# Designing a minibinder against a stress-response A/B barrel protein

The target is a stress-response A/B barrel domain-containing protein from leotiomyceta.

Target sequence: MAIYHVVLTLAVLFKLKPNVPQQSIDEMRAAGKAMLGVVPGLRSFEFGSPLASTAHRAQGFDLGLIAVLDTEADVLAYGPHPAHQAVNKIREAVAAETLAYDLEVPDVA

Starting binder sequence: DEFKKERRKLAKEAIKELRKAKSEKEDEKVMEKYYKKFEKIFKKNPEHGEKISEKLVEVLFTALYIVAKESKSEEDAIKKGLNVADILFN

Modelled complex:
Amino acid sequence: MAIYHVVLTLAVLFKLKPNVPQQSIDEMRAAGKAMLGVVPGLRSFEFGSPLASTAHRAQGFDLGLIAVLDTEADVLAYGPHPAHQAVNKIREAVAAETLAYDLEVPDVA
Amino acid sequence: DEFKKERRKLAKEAIKELRKAKSEKEDEKVMEKYYKKFEKIFKKNPEHGEKISEKLVEVLFTALYIVAKESKSEEDAIKKGLNVADILFN
């Protein structure tokens, strides 16, 4: 008998403000990665730019992140979590627009 | 390098003291103490001081507080806290 488990995959895309220094983007990447081992249930965190060969599909979004969390409860706690809020202050300084799309993904091998 | 050794020593000490603190007032005193110590090592290592933003320091101290209070053992808290500092400043 199979028991289906889902994980939550948070996809967040950003359009940058004008003239954002590369240092600020690097800081956001480092701060996001530093949440691993600190935020409960955060399984992985990836941060990057659109792939150059397909970037024409990105509709003007400059950066994206993928965060995987174990449970819905972990997702609900993630937003207000102090570690995430500290990272969010960096995001607010660099992002003009944010699009968030949270996915329920089957946790199968 | 010497900067990495100093920041790791300070992070370890901060975690140890935060785990001993028994009130919000004690927590605040420990955090202020180590924030000042951390500022001093950046001033002593000027090649790193201009690289470090105030927001990144806030991320560091928020994480140190969390791992100190929520980890089940001092050893685990220190492991996580040193990892955070290395990610942020390496």

Every structure here is a computed model of the binder with its target, and every outcome is a prediction rather than a measurement.

1. What does I87V do to the starting design? The binder's I87, in helix 5, rests against the target's A30, K33 and A34. Predicted binding is essentially unchanged, so the swap is not kept. Valine still reaches K33 and A34 but loses A30, which suggests that this position can do without that contact.

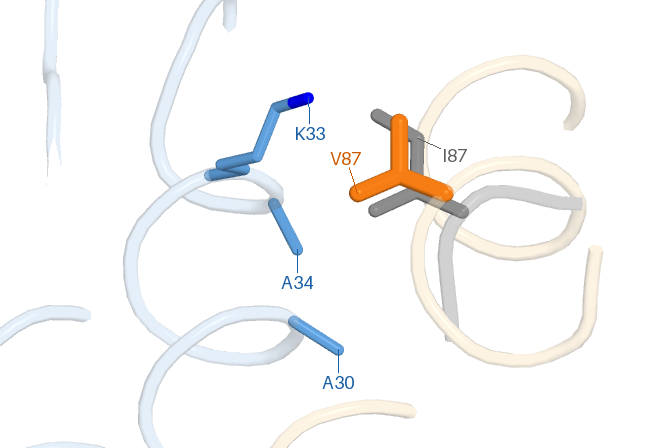
I87V beside the target's A30, K33 and A34, with the old side chain in gray, the new one in orange and target residues in blue. Dashes in these pictures mark polar contacts in a single prediction; only those that persist from model to model count as bonds in the text.

2. How about L88A, one residue further along? The binder's L88 sits against the target's A30 and A34. The swap is expected to hurt binding badly and is dropped. The variant cannot be placed on the target with confidence. Those target alanines are short, so the binder probably needs leucine's reach to fill the space between the helices.

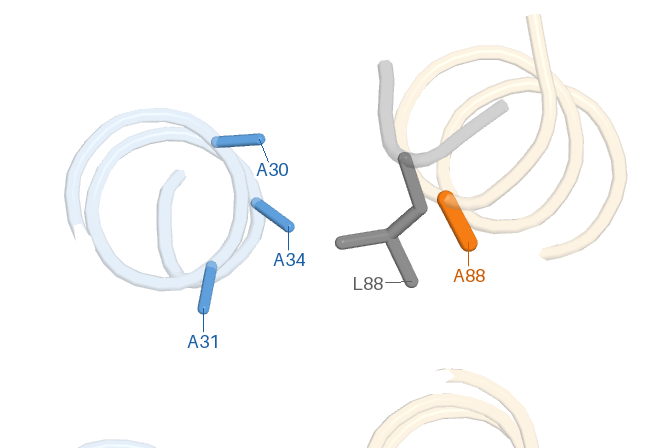
L88A laid onto the earlier design's pose, with the target's A30, A31 and A34.

3. What happens with I66W? In binder helix 4, I66 touches the target's V38, H81 and A83. The predicted effect is negative, and isoleucine stays. Tryptophan hydrogen-bonds to H81 and lies against H81 and P82, but gives up V38 and A83. Although the binder's V67 picks up V38, the new contacts apparently do not make up for isoleucine's nonpolar fit.

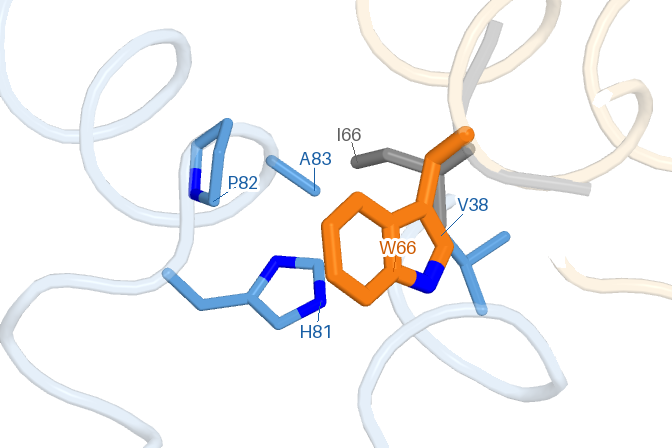
I66W with the target's V38, H81, P82 and A83.

4. How does T62F fare? The binder's T62, a turn earlier in helix 4, leans on the target's P82. Phenylalanine is predicted to impair binding severely and is set aside. No reliable bound arrangement emerges, perhaps because the ring needs more room than the gap beside this target helix offers.

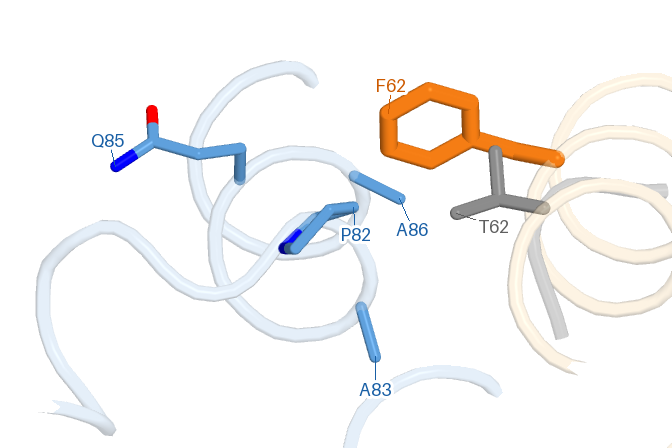
T62F with the target's P82, A83, Q85 and A86.

5. What comes of K55L? Near the start of binder helix 4, K55 lies against the target's K89 and I90. The swap is predicted to improve binding, and this becomes the best design so far. Leucine touches the same residues. It likely suits I90 and the hydrocarbon stem of K89, while removing a positive charge from beside that target lysine.

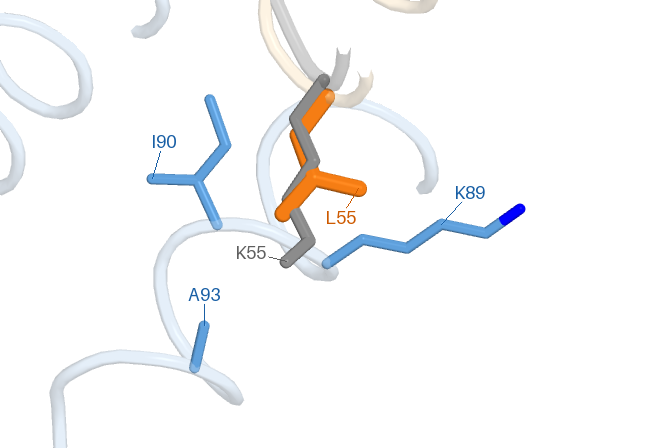
K55L with the target's K89, I90 and A93.

6. What is the effect of S53R? The binder's S53, in the loop before helix 4, hydrogen-bonds to the target's E27. Arginine is expected to hurt binding and is not kept. Despite their opposite charges, it forms no lasting contact with E27. The binder's I52 moves against E27 and its L88 loses the target's A30, hinting that the short serine helps seat the binder.

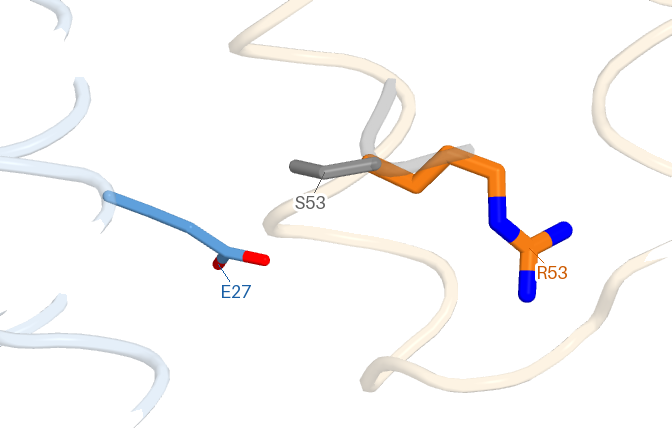
S53R with the target's E27.

7. What do S53K/I87M do together? The binder's S53 bonds to the target's E27, while its I87 touches A30, K33 and A34. The predicted effect is strongly negative, so both are dropped. Lysine makes a salt bridge with E27 and methionine keeps K33 and A34, but binder positions 87 and 88 both lose A30, and I52 again meets E27. The resemblance to S53R suggests a similar shift, though neither swap is isolated.

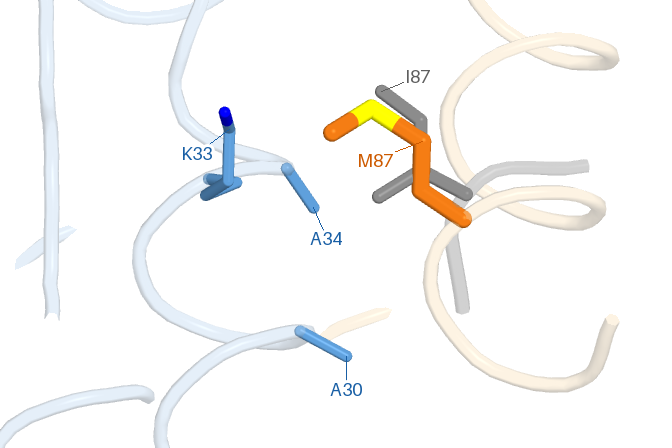
I87M with the target's A30, K33 and A34.

8. What about T62L? In the best design so far, the binder's T62 touches the target's P82 and A86. Leucine is expected to hurt binding greatly, and threonine remains. As with phenylalanine, the model finds no dependable placement. Leucine is nonpolar like those target residues, so its extra size is the likelier problem.

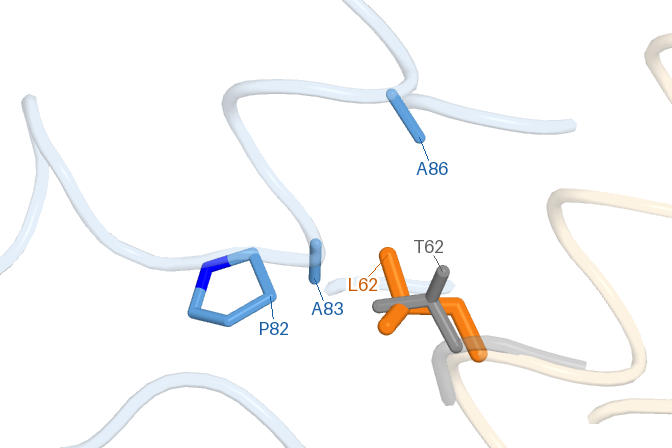
T62L with the target's P82, A83 and A86.

9. How does the design respond to I87Y? This puts an aromatic ring where the binder's isoleucine meets the target's A30, K33 and A34. The predicted effect is neutral, and the swap is not carried forward. Tyrosine holds K33 and A34, and the binder's V67 gains contact with the target's V38. With valine also tolerated, position 87 seems to have room to spare.

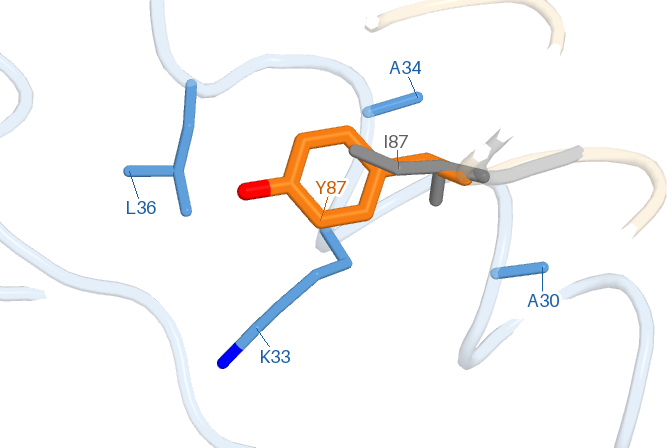
I87Y with the target's A30, K33, A34 and L36.

10. What does A14M change? The binder's A14 lies in helix 1 and has no consistent contact with the target. The swap is expected to help binding, and it joins K55L in the best design so far. Methionine also stays off the target, although the binder's V67 now touches the target's V38. Altered packing within the binder could be responsible, but the contacts do not settle it.

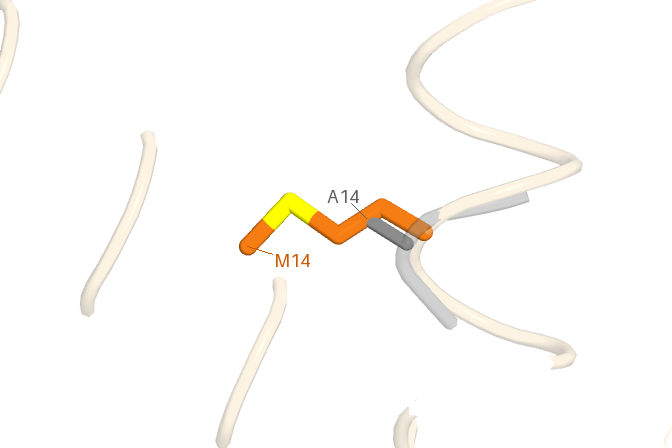
A14M, with no target residue close enough to be drawn.

11. What follows from V84M? The binder's V84, in helix 5, only grazes the target's A34 and V38. Methionine is predicted to impair binding sharply and is discarded. The modeled complex becomes uncertain. A light contact need not mean empty space, and the longer side chain may crowd either the target or the binder's own helices.

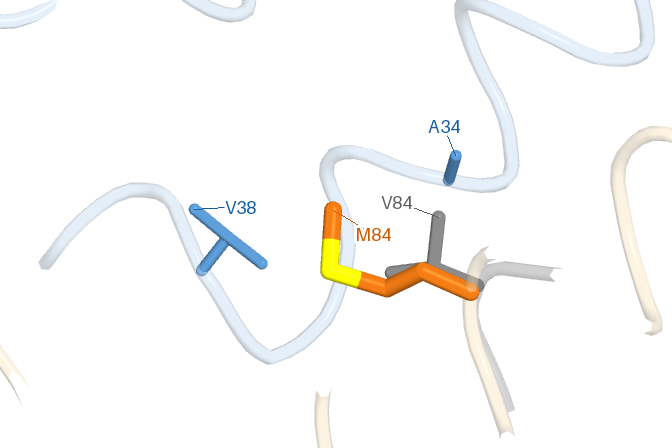
V84M with the target's A34 and V38.

12. How does the pair S53R/E58Q fare? The binder's S53 hydrogen-bonds to the target's E27, including through backbone, and E58 in helix 4 lies against the target's K89 in a salt bridge. The predicted effect is negative and large, so neither is kept. The binder has no trustworthy placement. S53R alone cost less in an earlier design, which suggests that losing E58's charge adds to the damage.

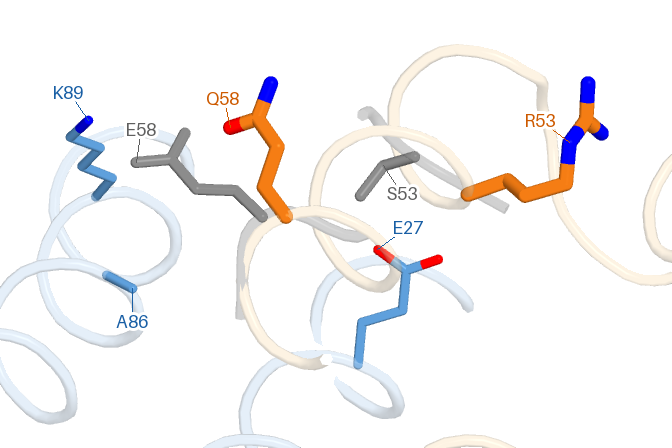
S53R/E58Q laid onto the earlier design's pose, with the target's E27, A86 and K89.

13. What happens with V67H? In helix 4, the binder's V67 rests on V38 in a target loop. Histidine is expected to hurt binding severely, and valine stays. The model cannot settle on a bound position. A larger, polar ring is probably a poor substitute where two small hydrophobic side chains meet.

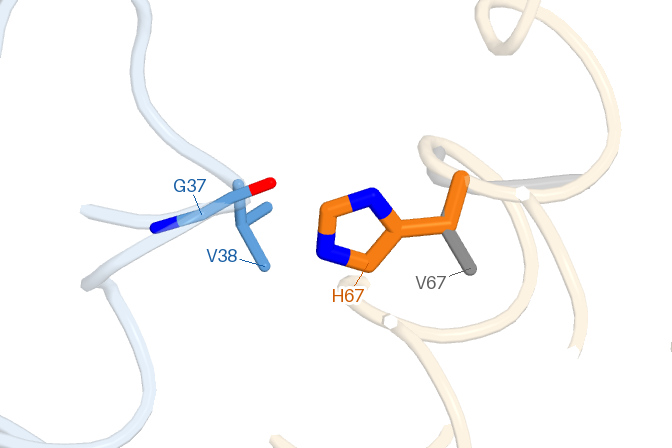
V67H laid onto the earlier design's pose, with the target's G37 and V38.

14. What is the effect of S53Y/V59I? The binder's S53 bonds to the target's E27, and V59 in helix 4 nestles among the target's A31, A86 and V87. Together the swaps are predicted to impair binding heavily and are dropped. There is no reliable complex to inspect. Tyrosine may disrupt the loop's hydrogen bonds, or isoleucine may overfill the space between two target helices, and this trial cannot separate the two.

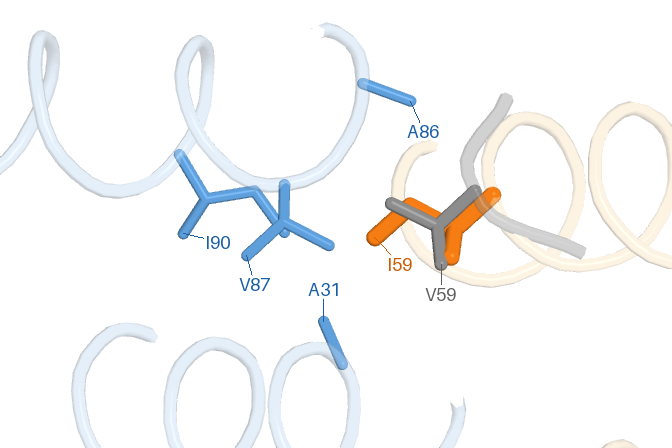
V59I laid onto the earlier design's pose, with the target's A31, A86, V87 and I90.

15. What about T62K/K80G? The binder's T62 contacts the target's P82 and A86, while K80 in helix 5 just brushes the target's G37. The predicted effect is strongly negative, and both swaps are left behind. The binder's position becomes uncertain. Lysine could be too long for its site, and glycine tends to loosen helices, so either might contribute.

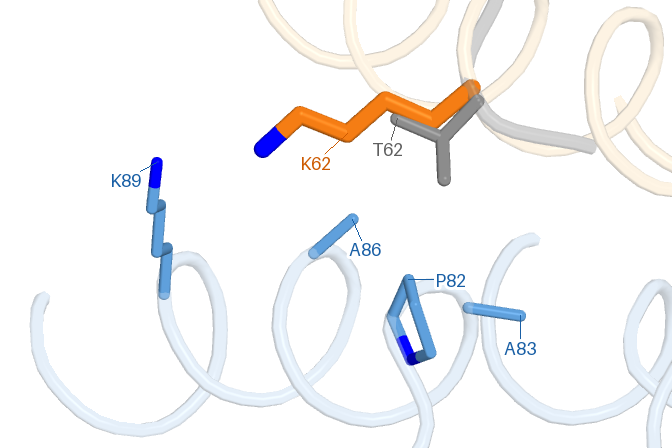
T62K laid onto the earlier design's pose, with the target's P82, A83, A86 and K89.

16. What does T62K do alone? It replaces the same binder threonine against the target's P82 and A86, leaving K80 in place. This too is expected to hurt binding badly and is not kept. Lysine retains A86 but loses P82, so a large predicted loss does not require K80G. Aromatic, aliphatic and charged replacements have now fared alike, pointing to size as the shared cause.

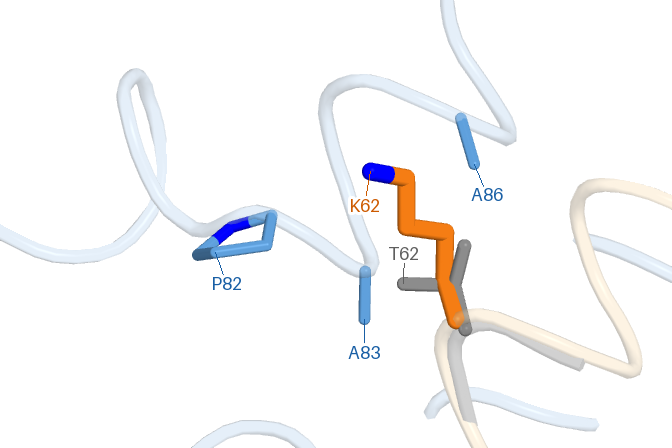
T62K with the target's P82, A83 and A86.

17. What comes of E39K/I87T? The binder's E39, in helix 2, makes no regular target contact, while its I87 touches the target's A30, K33 and A34. The predicted effect is positive, and both swaps enter the best design so far. Threonine keeps K33 and A34, and K39 stays clear of the target. A small polar residue may suit position 87, or the charge reversal may act indirectly, but the contacts do not explain the gain and neither swap can take the credit alone.

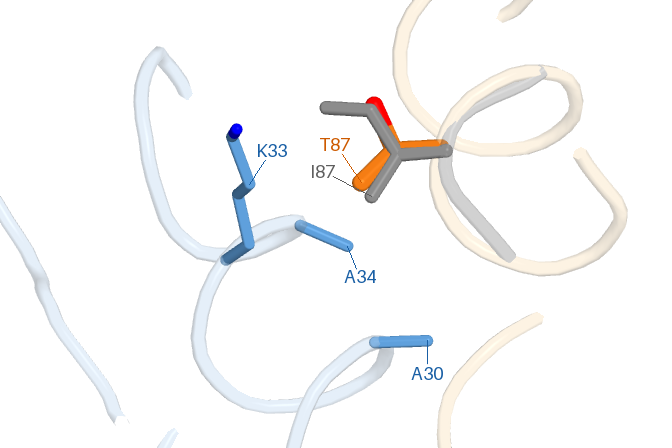
I87T with the target's A30, K33 and A34.

18. How does E50D/T62V fare? The binder's E50, in helix 3, has no stable target contact, and its T62 now touches only the target's P82. Predicted binding stays about level, so the pair is not adopted. Aspartate remains off the target, while valine meets P82 and A86. Valine closely matches threonine's size and branching, which suggests that shape matters more here than the hydroxyl, though the swap is not tested alone.

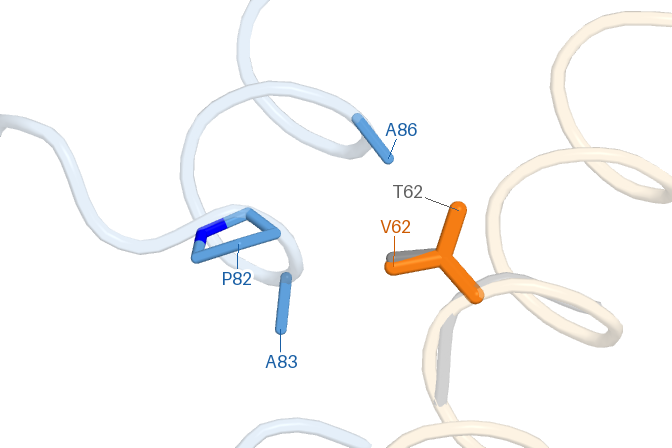
T62V with the target's P82, A83 and A86.

The best design overall comes from trial 17 and carries A14M/E39K/K55L/I87T. Together these swaps are predicted to improve binding greatly over the start, and the interface is modeled with confidence.

Final binder sequence: DEFKKERRKLAKEMIKELRKAKSEKEDEKVMEKYYKKFKKIFKKNPEHGEKISELLVEVLFTALYIVAKESKSEEDAIKKGLNVADTLFN

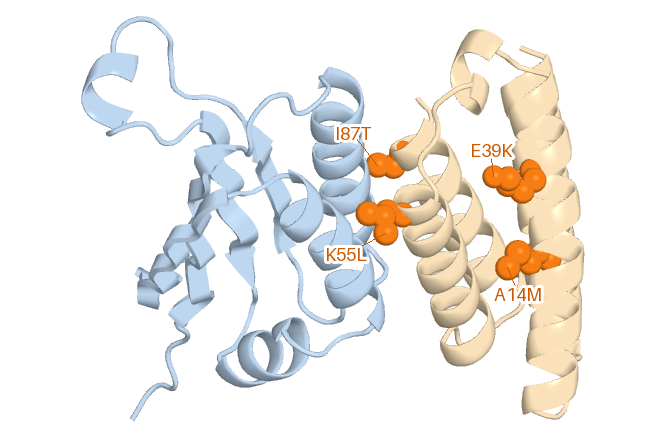
The final complex, with the target in pale blue, the binder in pale orange and the side chains that differ from the start as orange spheres.

Against this target, the predictions favor closely fitted nonpolar side chains over an alanine-rich surface. Binder helix 4 carries most of the interface, with V59 among the target's A31, A86 and V87, A63 against V38, and I66 across V38, H81 and A83. Binder position 55 does better with leucine than lysine beside the target's K89 and I90, and position 62 calls for something small and branched against P82, threonine or probably valine. In helix 5, position 88 favors leucine's reach over the target's A30, A31 and A34. Position 87 is more forgiving, with isoleucine, valine, tyrosine and threonine all meeting K33 and A34.

Polar contacts frame this patch. The predictions favor keeping the binder's S53 hydrogen-bonded to the target's E27 and, less certainly, its E58 paired with K89. In the final model, the binder's L56 also rests on E27, and its K51 makes a backbone hydrogen bond with the target's Q23.

The swaps to avoid are longer side chains at binder positions 53 and 62, tryptophan at 66, histidine at 67, methionine at 84 and alanine at 88. A new hydrogen bond or salt bridge does not guarantee better predicted binding, while a residue that does not touch the target, such as the binder's M14, can still be worth keeping.